# Shaping a nanobody against a bacterial S4 domain

The surface this nanobody covers combines a strand near the target's N-terminus, the loop that follows it and the end of a neighbouring helix. The target is a bacterial RNA-binding S4 domain-containing protein.

Target sequence: MQTSQVKIATEFIKLDALLKFSGVMETGGEAKEAIQGGKVRVNGEVCTMRGKKLRPGDVVELSGVRLTVQ

Starting nanobody: EVQLVESGGGLVQAGGSLRLSCAASGFTFSINPMYWYRQAPGKEREWVAAINPNGYAMYADSVKGRFTISRDNSKNTVYLQMNSLKPEDTAVYYCNVFVQISSRISRDYWGQGTQVTVSS

Modelled complex:
């Protein structure tokens, strides 16, 4: 399990933006496919909403990668 | 030791442009997102822009369309091109990096800042 802490500078970041900013996904299309395909968990539960708002303390997991929002 | 050194600030008239630079050392620049913040007199430091290692950029609403963040990994340098400057852009501008020290610990490092003053 690869873990990373991703700093956000705003109150929240949308899930698809987080995947792109962290570098887990290079394009919006890749992020869309992973999220809508049910490959992404937010705080332990599958999330298919690209616009899910993530705040400090939220945890996102996919494909052996765990991102903690800071 | 992590060092961030900003440059390129100055006095400019409203509508003008400035390009800020931040020279970075003491960490692996090519794998870390880089950030610009600013602090106006009497106000809290606020985020301006961020850029990830691959060039994906994000901006505060107040500067979208006017400011462009970029990076040159071969020079360990991040830039902020500021166009259409307004008096409300007057602030000390800071370069920042958020470095993961361990799997559970990360640390912010800040430069000394560069003053930007926009006259009306």
């Amino acid at each position: 399990m690869q873990t990373s802490q991703v700093k956000i500078a705003t109150e929240f970041i949308k899930l698809d933006a987080l995947l792109k900013f962290s570098g887990v996904m290079e394009t919006g299309g890749e992020a869309k496919e992973a999220i809508q395909g049910g490959k992404v968990r937010v705080n332990g539960e599958v999330c298919t909403m690209r616009g899910k708002k993530l705040r400090p303390g939220d945890v996102v997991e996919l494909s052996g990668v765990r991102l903690t929002v800071q | 030791e992590v060092q961030l050194v900003e440059s390129g600030g100055g006095l400019v008239q409203a509508g003008g442009s400035l390009r800020l630079s931040c020279a970075a050392s003491g960490f692996t620049f090519s794998i870390n997102p880089m950030y610009w913040y600013r602090q106006a007199p009497g106000k809290e430091r606020e985020w301006v822009a961020a850029i990830n290692p691959n060039g994906y950029a994000m901006y505060a609403d107040s500067v979208k369309g006017r400011f462009t963040i970029s990076r040159d990994n071969s020079k360990n340098t991040v830039y902020l091109q500021m166009n259409s400057l307004k008096p409300e852009d007057t602030a000390v501008y800071y370069c920042n990096v958020f470095v993961q020290i361990s799997s559970r610990i990360s640390r912010d490092y800040w430069g000394q800042g560069t003053q930007v003053t926009v006259s009306s």

All structures and changes in binding here come from computation, not experiment. Numbering runs sequentially along each chain, without an antibody scheme. Every replacement is in the nanobody, and each candidate is built on the running best and compared with it.

## CDR1, CDR3 and the target's strand

Q: Arg104 in CDR3 hydrogen-bonds through its backbone to target Gln5. What does R104A do?

A: It is expected to make little difference, so the starting design stays. Ala104 only grazes Gln5, suggesting that the arginine contributes little.

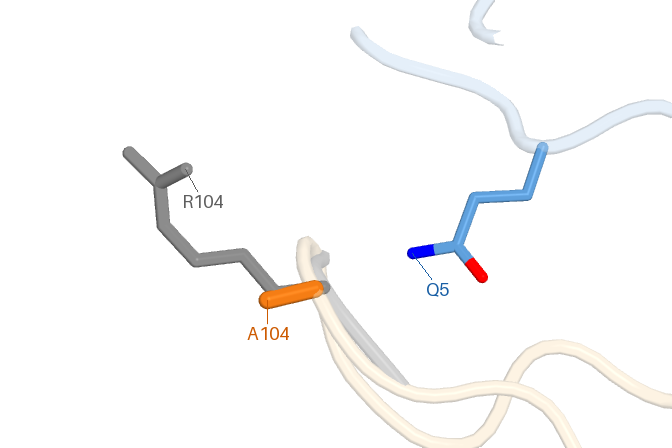
R104A beside target Gln5, with the old side chain gray, the new one orange and target residues blue. Only one of the repeated predictions is pictured each time, with dashes for its possible hydrogen bonds; a bond that most other predictions lack is treated as absent in the text.

Q: Pro33 in CDR1 rests on target Phe21, while Phe98 in CDR3 lies against target Gln5, Lys7 and Gln70. How does P33V+F98I fare?

A: The pair is expected to hurt badly and is dropped. No reliable binding pose emerges. Branched side chains may fit poorly where the rings sat, though either change could be responsible.

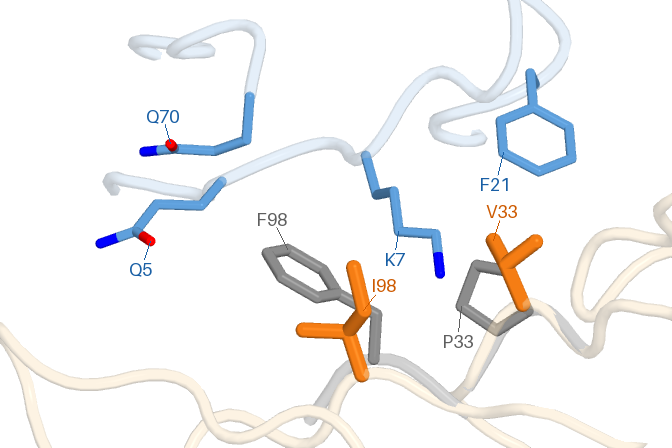
P33V+F98I laid onto the earlier pose, with target Gln5, Lys7, Phe21 and Gln70.

Q: P33R+S106A changes the proline on target Phe21 and a CDR3 serine that hydrogen-bonds to target Gln5. What follows?

A: This is expected to hurt greatly, and the running best stands. The pose is uncertain. A long, charged arginine may suit Phe21's surroundings poorly, and alanine lacks serine's hydroxyl.

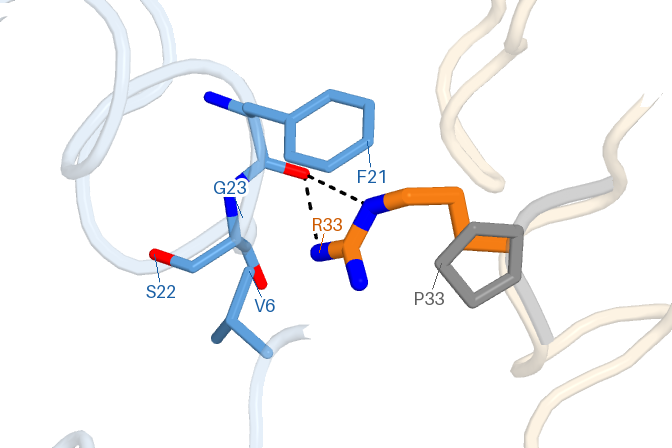
P33R near target Val6, Phe21, Ser22 and Gly23.

Q: Asp108 in CDR3 forms a salt bridge with target Lys7. What about P33Y+F98Y+D108E, which also alters the rings against target Phe21 and Gln5, Lys7 and Gln70?

A: The trio is expected to hurt and is set aside. It has no dependable pose. The negative charge survives, but all three side chains grow, so crowding is plausible.

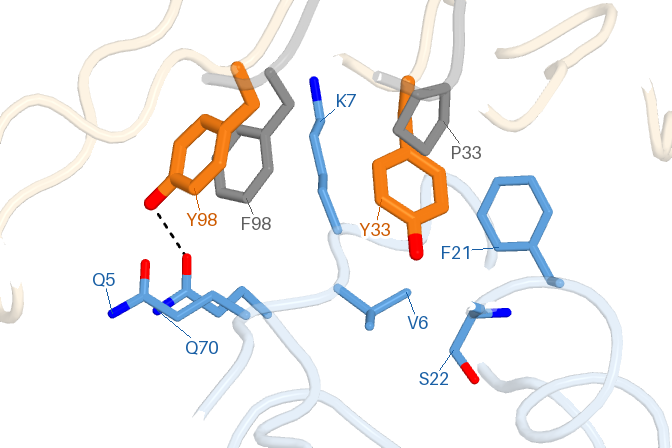
P33Y and F98Y among target Gln5, Lys7, Phe21 and Gln70.

## CDR2 and CDR3, from helix to strand

Q: Met58 in CDR2 packs against target Ile13 and Phe21, and Gln100 in CDR3 hydrogen-bonds to the backbone of target Gln5. What comes of M58R+Q100H?

A: It is expected to hurt severely and is discarded. The model cannot place it with confidence. Putting a charge against a hydrophobic patch could be costly, but the histidine may also matter.

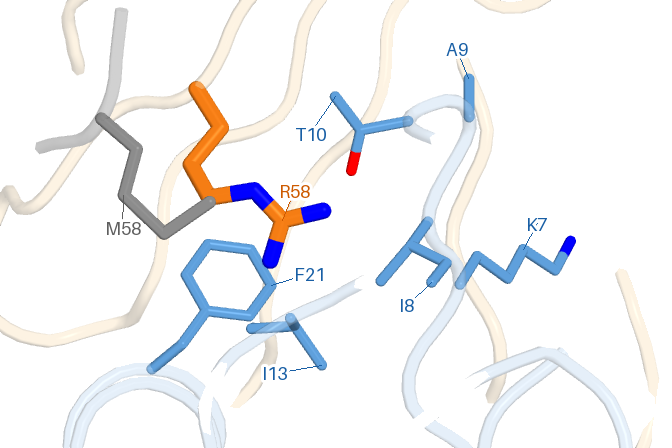
M58R near target Lys7, Ala9, Thr10, Ile13 and Phe21.

Q: In CDR2, Asn52 and Tyr56 both touch target Phe21. Asn52 also hydrogen-bonds to the backbone of target Lys20 and Phe21, and Tyr56 leans on Lys20. Ser102 in CDR3 skims target Gln5. How does N52A+Y56F+S102Q compare?

A: These replacements are expected to hurt and are not kept. Ala52 retains only its packing, Phe56 additionally reaches target Ala17, and Gln102 finds no lasting contact. The nanobody's Gln100 and Ser103 also lose hydrogen bonds to Gln5, so the cost may arise in either loop.

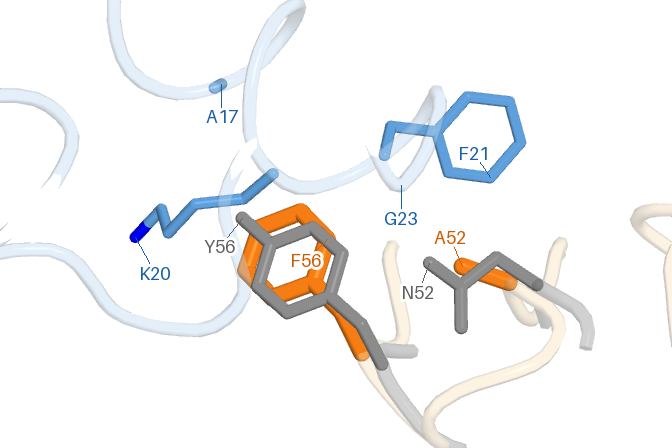
N52A and Y56F beside target Ala17, Lys20, Phe21 and Gly23.

Q: Ser102 is at the fringe of target Gln5. What does S102T do alone?

A: Binding is expected to stay much the same, and serine remains. Thr102 makes no consistent target contact, which probably explains the indifference.

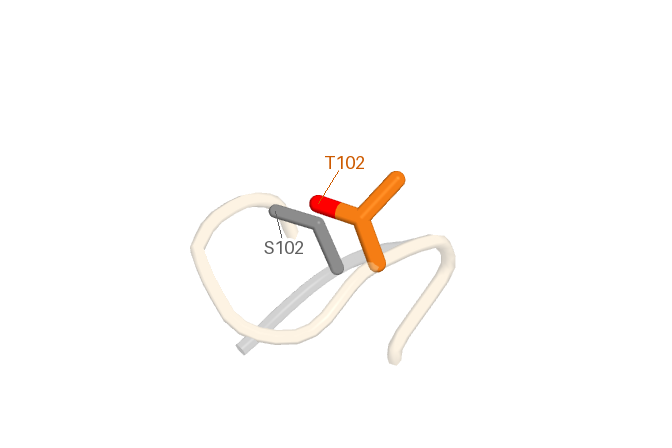
S102T, with no target residue close enough to be drawn.

Q: Asp108 pairs with target Lys7. What is the effect of D108H?

A: This single replacement is expected to hurt greatly and is rejected. No trustworthy pose remains. Histidine is bulkier and usually neutral, so the likely cause is the loss of a well-placed negative partner for the lysine.

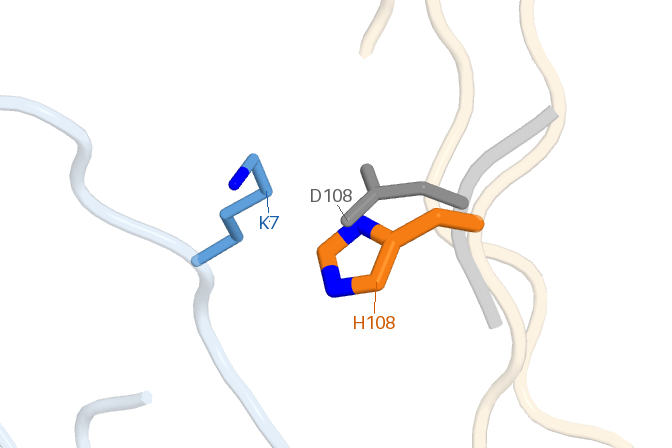
D108H beside target Lys7.

Q: Ile51 in CDR2 brushes target Phe21, Arg104's backbone bonds to target Gln5, and Asp108 pairs with target Lys7. What happens with I51V+R104P+D108Q?

A: Together they are expected to hurt badly, leaving the running best in place. The pose is unresolved. Glutamine removes the negative charge, as histidine did, and proline may distort the loop.

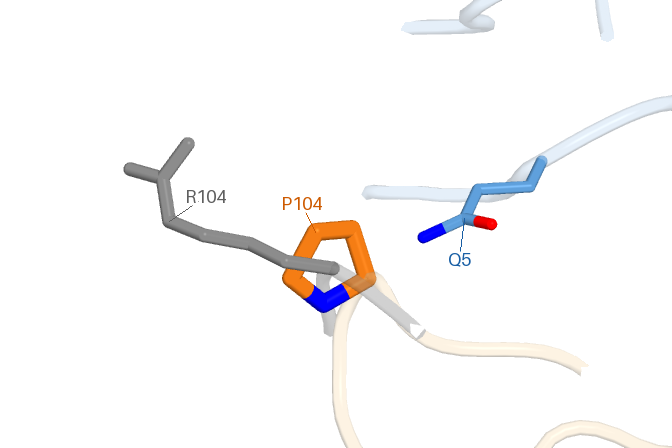
R104P laid onto the earlier pose, beside target Gln5.

Q: Pro33 meets target Phe21, and Phe98 covers target Gln5, Lys7 and Gln70. What does P33V+F98Y give?

A: It too is expected to hurt greatly and is dropped, with no convincing pose. An aromatic ring at 98 does not rescue Val33, but neither replacement is tested alone.

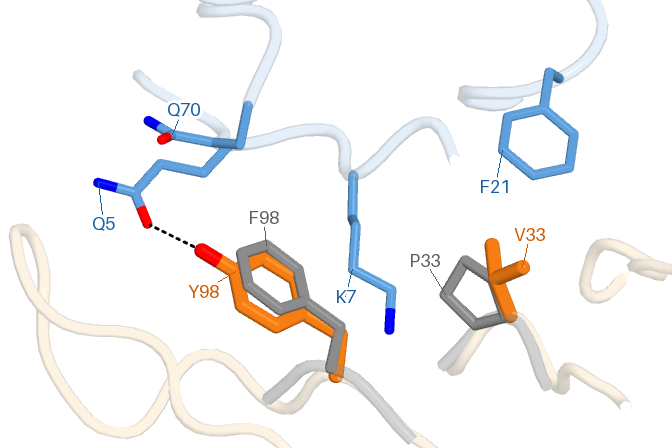
P33V+F98Y with target Gln5, Lys7, Phe21 and Gln70.

Q: Gln100 hydrogen-bonds to the backbone of target Gln5. What does shortening it with Q100N do?

A: Q100N is expected to help and joins the running best. Asn100 keeps the hydrogen bond and now also packs against Gln5. The shorter amide probably allows a snugger fit along the strand.

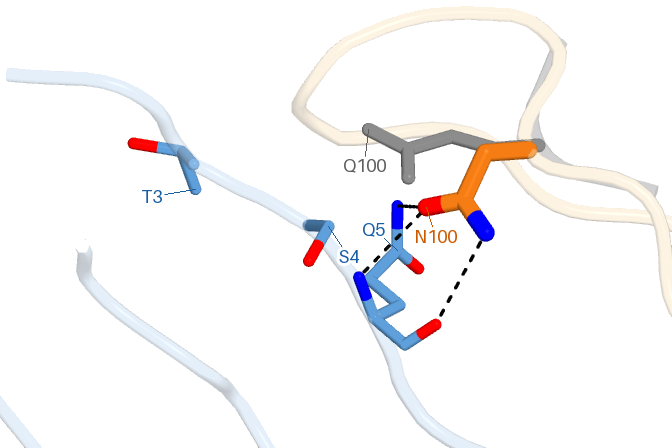
Q100N beside target Thr3, Ser4 and Gln5.

Q: Asn52 touches target Phe21 and bonds to the backbone of target Lys20 and Phe21. How does N52P fare?

A: Proline is expected to hurt, so asparagine stays. Pro52 keeps the packing without the hydrogen bonds, while the nanobody's Asn54 and Tyr56 form new ones to Lys20. Proline may constrain the loop unfavorably, though the contacts alone do not settle this.

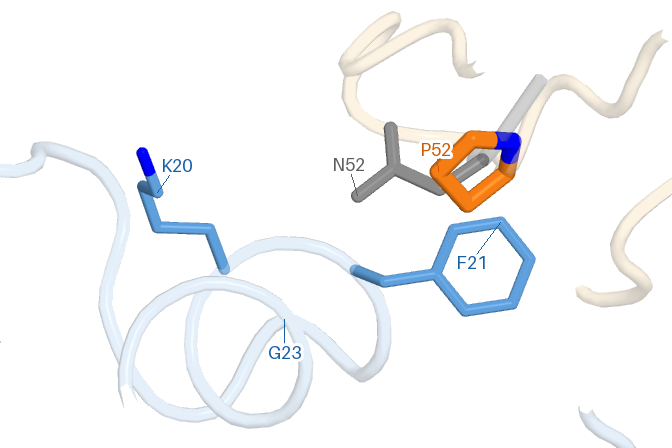
N52P near target Lys20, Phe21 and Gly23.

Q: With Asn100 present, Arg104 only brushes target Gln5. What does R104A do here?

A: It is expected to leave binding about level and is not adopted. Ala104 makes similarly faint contact, again suggesting a dispensable side chain.

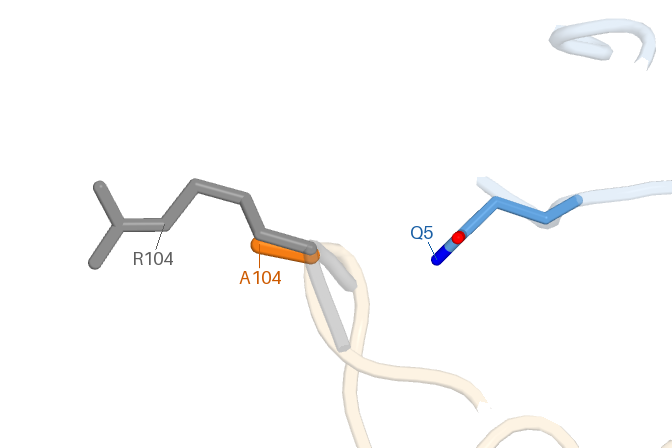
R104A beside target Gln5.

Q: In CDR3, Phe98 covers target Gln5, Lys7 and Gln70, Asn100 bonds to and packs against Gln5, and Ile105 grazes it. What about F98N+N100F+I105T?

A: The combination is expected to hurt severely and is discarded. Its placement is unreliable. Position 98 loses a broad packing surface and position 100 loses its amide, and either could be damaging.

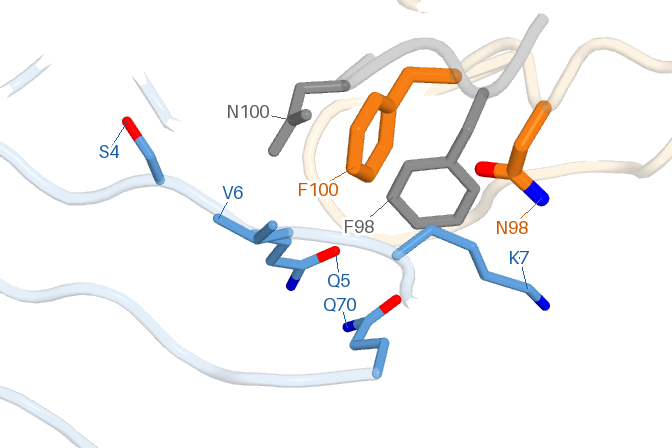
F98N and N100F near target Ser4, Gln5, Lys7 and Gln70.

## CDR1 between target Lys7 and Phe21

Q: Tyr35 in CDR1 packs against target Lys7 and Phe21 and hydrogen-bonds to the Lys7 backbone. Ser102's backbone now bonds to target Gln5. What does Y35F+S102T do?

A: The pair is expected to help, and both replacements carry forward. Phe35 gives up the hydrogen bond but extends its packing to target Ala9, while Thr102 scarcely meets Gln5. Since S102T was neutral earlier, a better nonpolar fit at 35 is the likelier cause, although F35 is never tested separately.

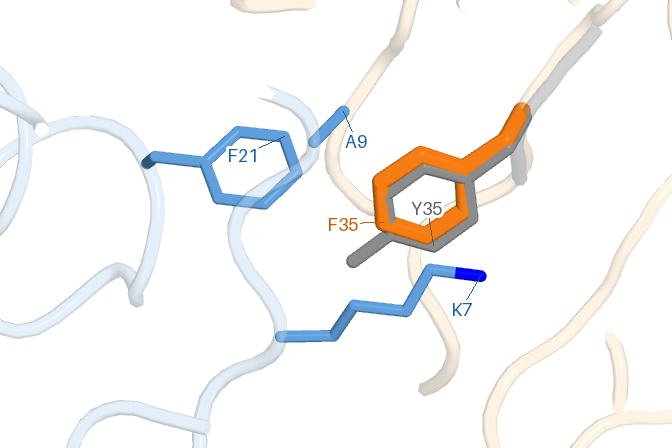
Y35F among target Lys7, Ala9 and Phe21.

Q: Phe35 sits against target Lys7, Ala9 and Phe21, and Phe98 against target Gln5, Lys7 and Gln70. How does F35K+F98Y compare?

A: It is expected to hurt greatly, so both phenylalanines stay. No credible pose is found. Lys35 would bring a positive charge into a largely nonpolar site beside the target's own lysine, and Tyr98 may add to the cost.

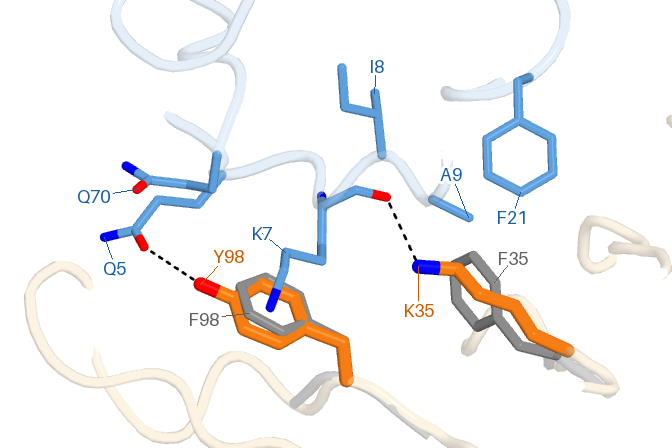
F35K+F98Y with target Gln5, Lys7, Ala9, Phe21 and Gln70.

## CDR2 at the end of the helix

Q: Asn52 bonds to the backbone of target Lys20 and Phe21, Tyr56 packs against both, and Ser103's backbone in CDR3 bonds to target Gln5. What comes of N52G+Y56I+S103A?

A: The trio is expected to help and becomes the running best. Gly52 only skims target Phe21, Ile56 skims Lys20 and Phe21, and Ala103 skims Thr3 and Gln5. The nanobody's Pro53 gains packing on target Ser22 and its Asn100 on target Ser4, while framework Tyr37 loses its hydrogen bond to target Lys7. Smaller side chains may let the loops settle differently, but no single replacement can take the credit.

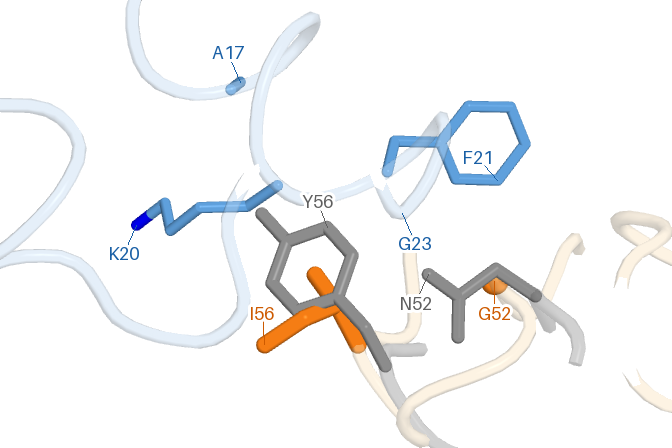
N52G and Y56I near target Ala17, Lys20, Phe21 and Gly23.

Q: Asn54 in CDR2 lies just within reach of target Gly23, Met25 and Glu26. What does N54H do?

A: Histidine is expected to help and is kept. His54 packs against Gly23 and Glu26, the nanobody's Ile56 settles onto target Ala17, and Tyr37 regains its bond to target Lys7. The ring probably fills space that asparagine left open.

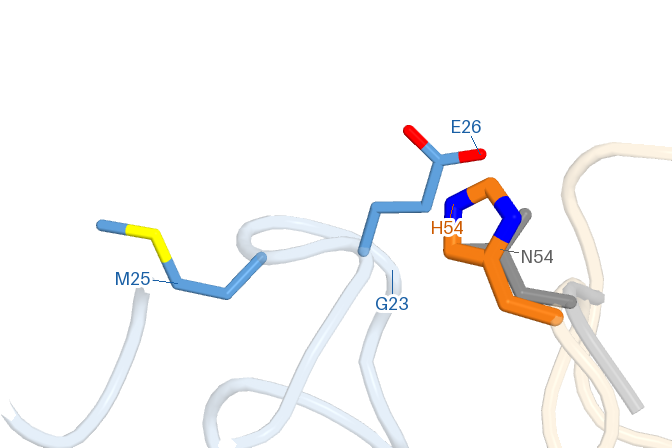
N54H beside target Gly23, Met25 and Glu26.

## The whole interface

The best design overall carries Y35F+N52G+N54H+Y56I+Q100N+S102T+S103A. It is predicted to bind far better than the start, with a confidently modelled interface.

Final nanobody: EVQLVESGGGLVQAGGSLRLSCAASGFTFSINPMFWYRQAPGKEREWVAAIGPHGIAMYADSVKGRFTISRDNSKNTVYLQMNSLKPEDTAVYYCNVFVNITARISRDYWGQGTQVTVSS

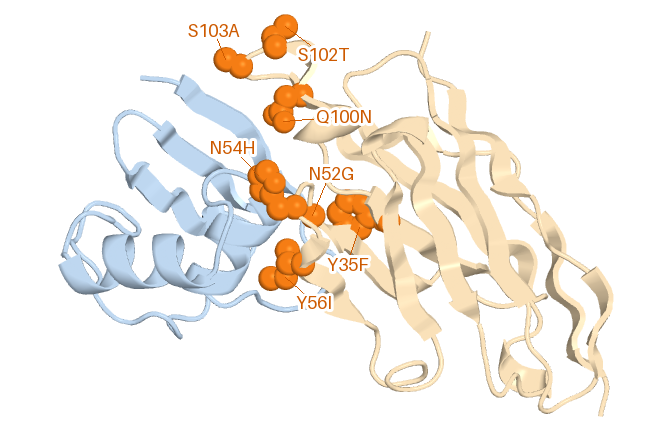
The final complex, with the target pale blue, the nanobody pale orange and side chains that differ from the start as orange spheres.

The predictions favor a binder built around target Lys7 and Phe21. Lys7 takes a negative charge from Asp108, hydrogen bonds from Tyr37 and Asn96, and aromatic packing from Phe35 and Phe98. Phe21 takes a nonpolar surround of Pro33, Phe35, Ala50, Ile56 and Met58, while framework Trp47 covers target Ala9 and Thr10.

At the edges, they favor a short amide at nanobody position 100 against target Gln5, and histidine at 54 against target Gly23 and Glu26. Glycine at 52 is favored in the company of Ile56 and Ala103. Positions 102 and 104 tolerate the modest threonine and alanine substitutions, respectively.

The clearest things to avoid are losing Asp108 and placing proline at 52. Positive charges at 33, 35 or 58, and other replacements of Pro33 or Phe98, also look unfavorable, though that evidence comes only from combined changes.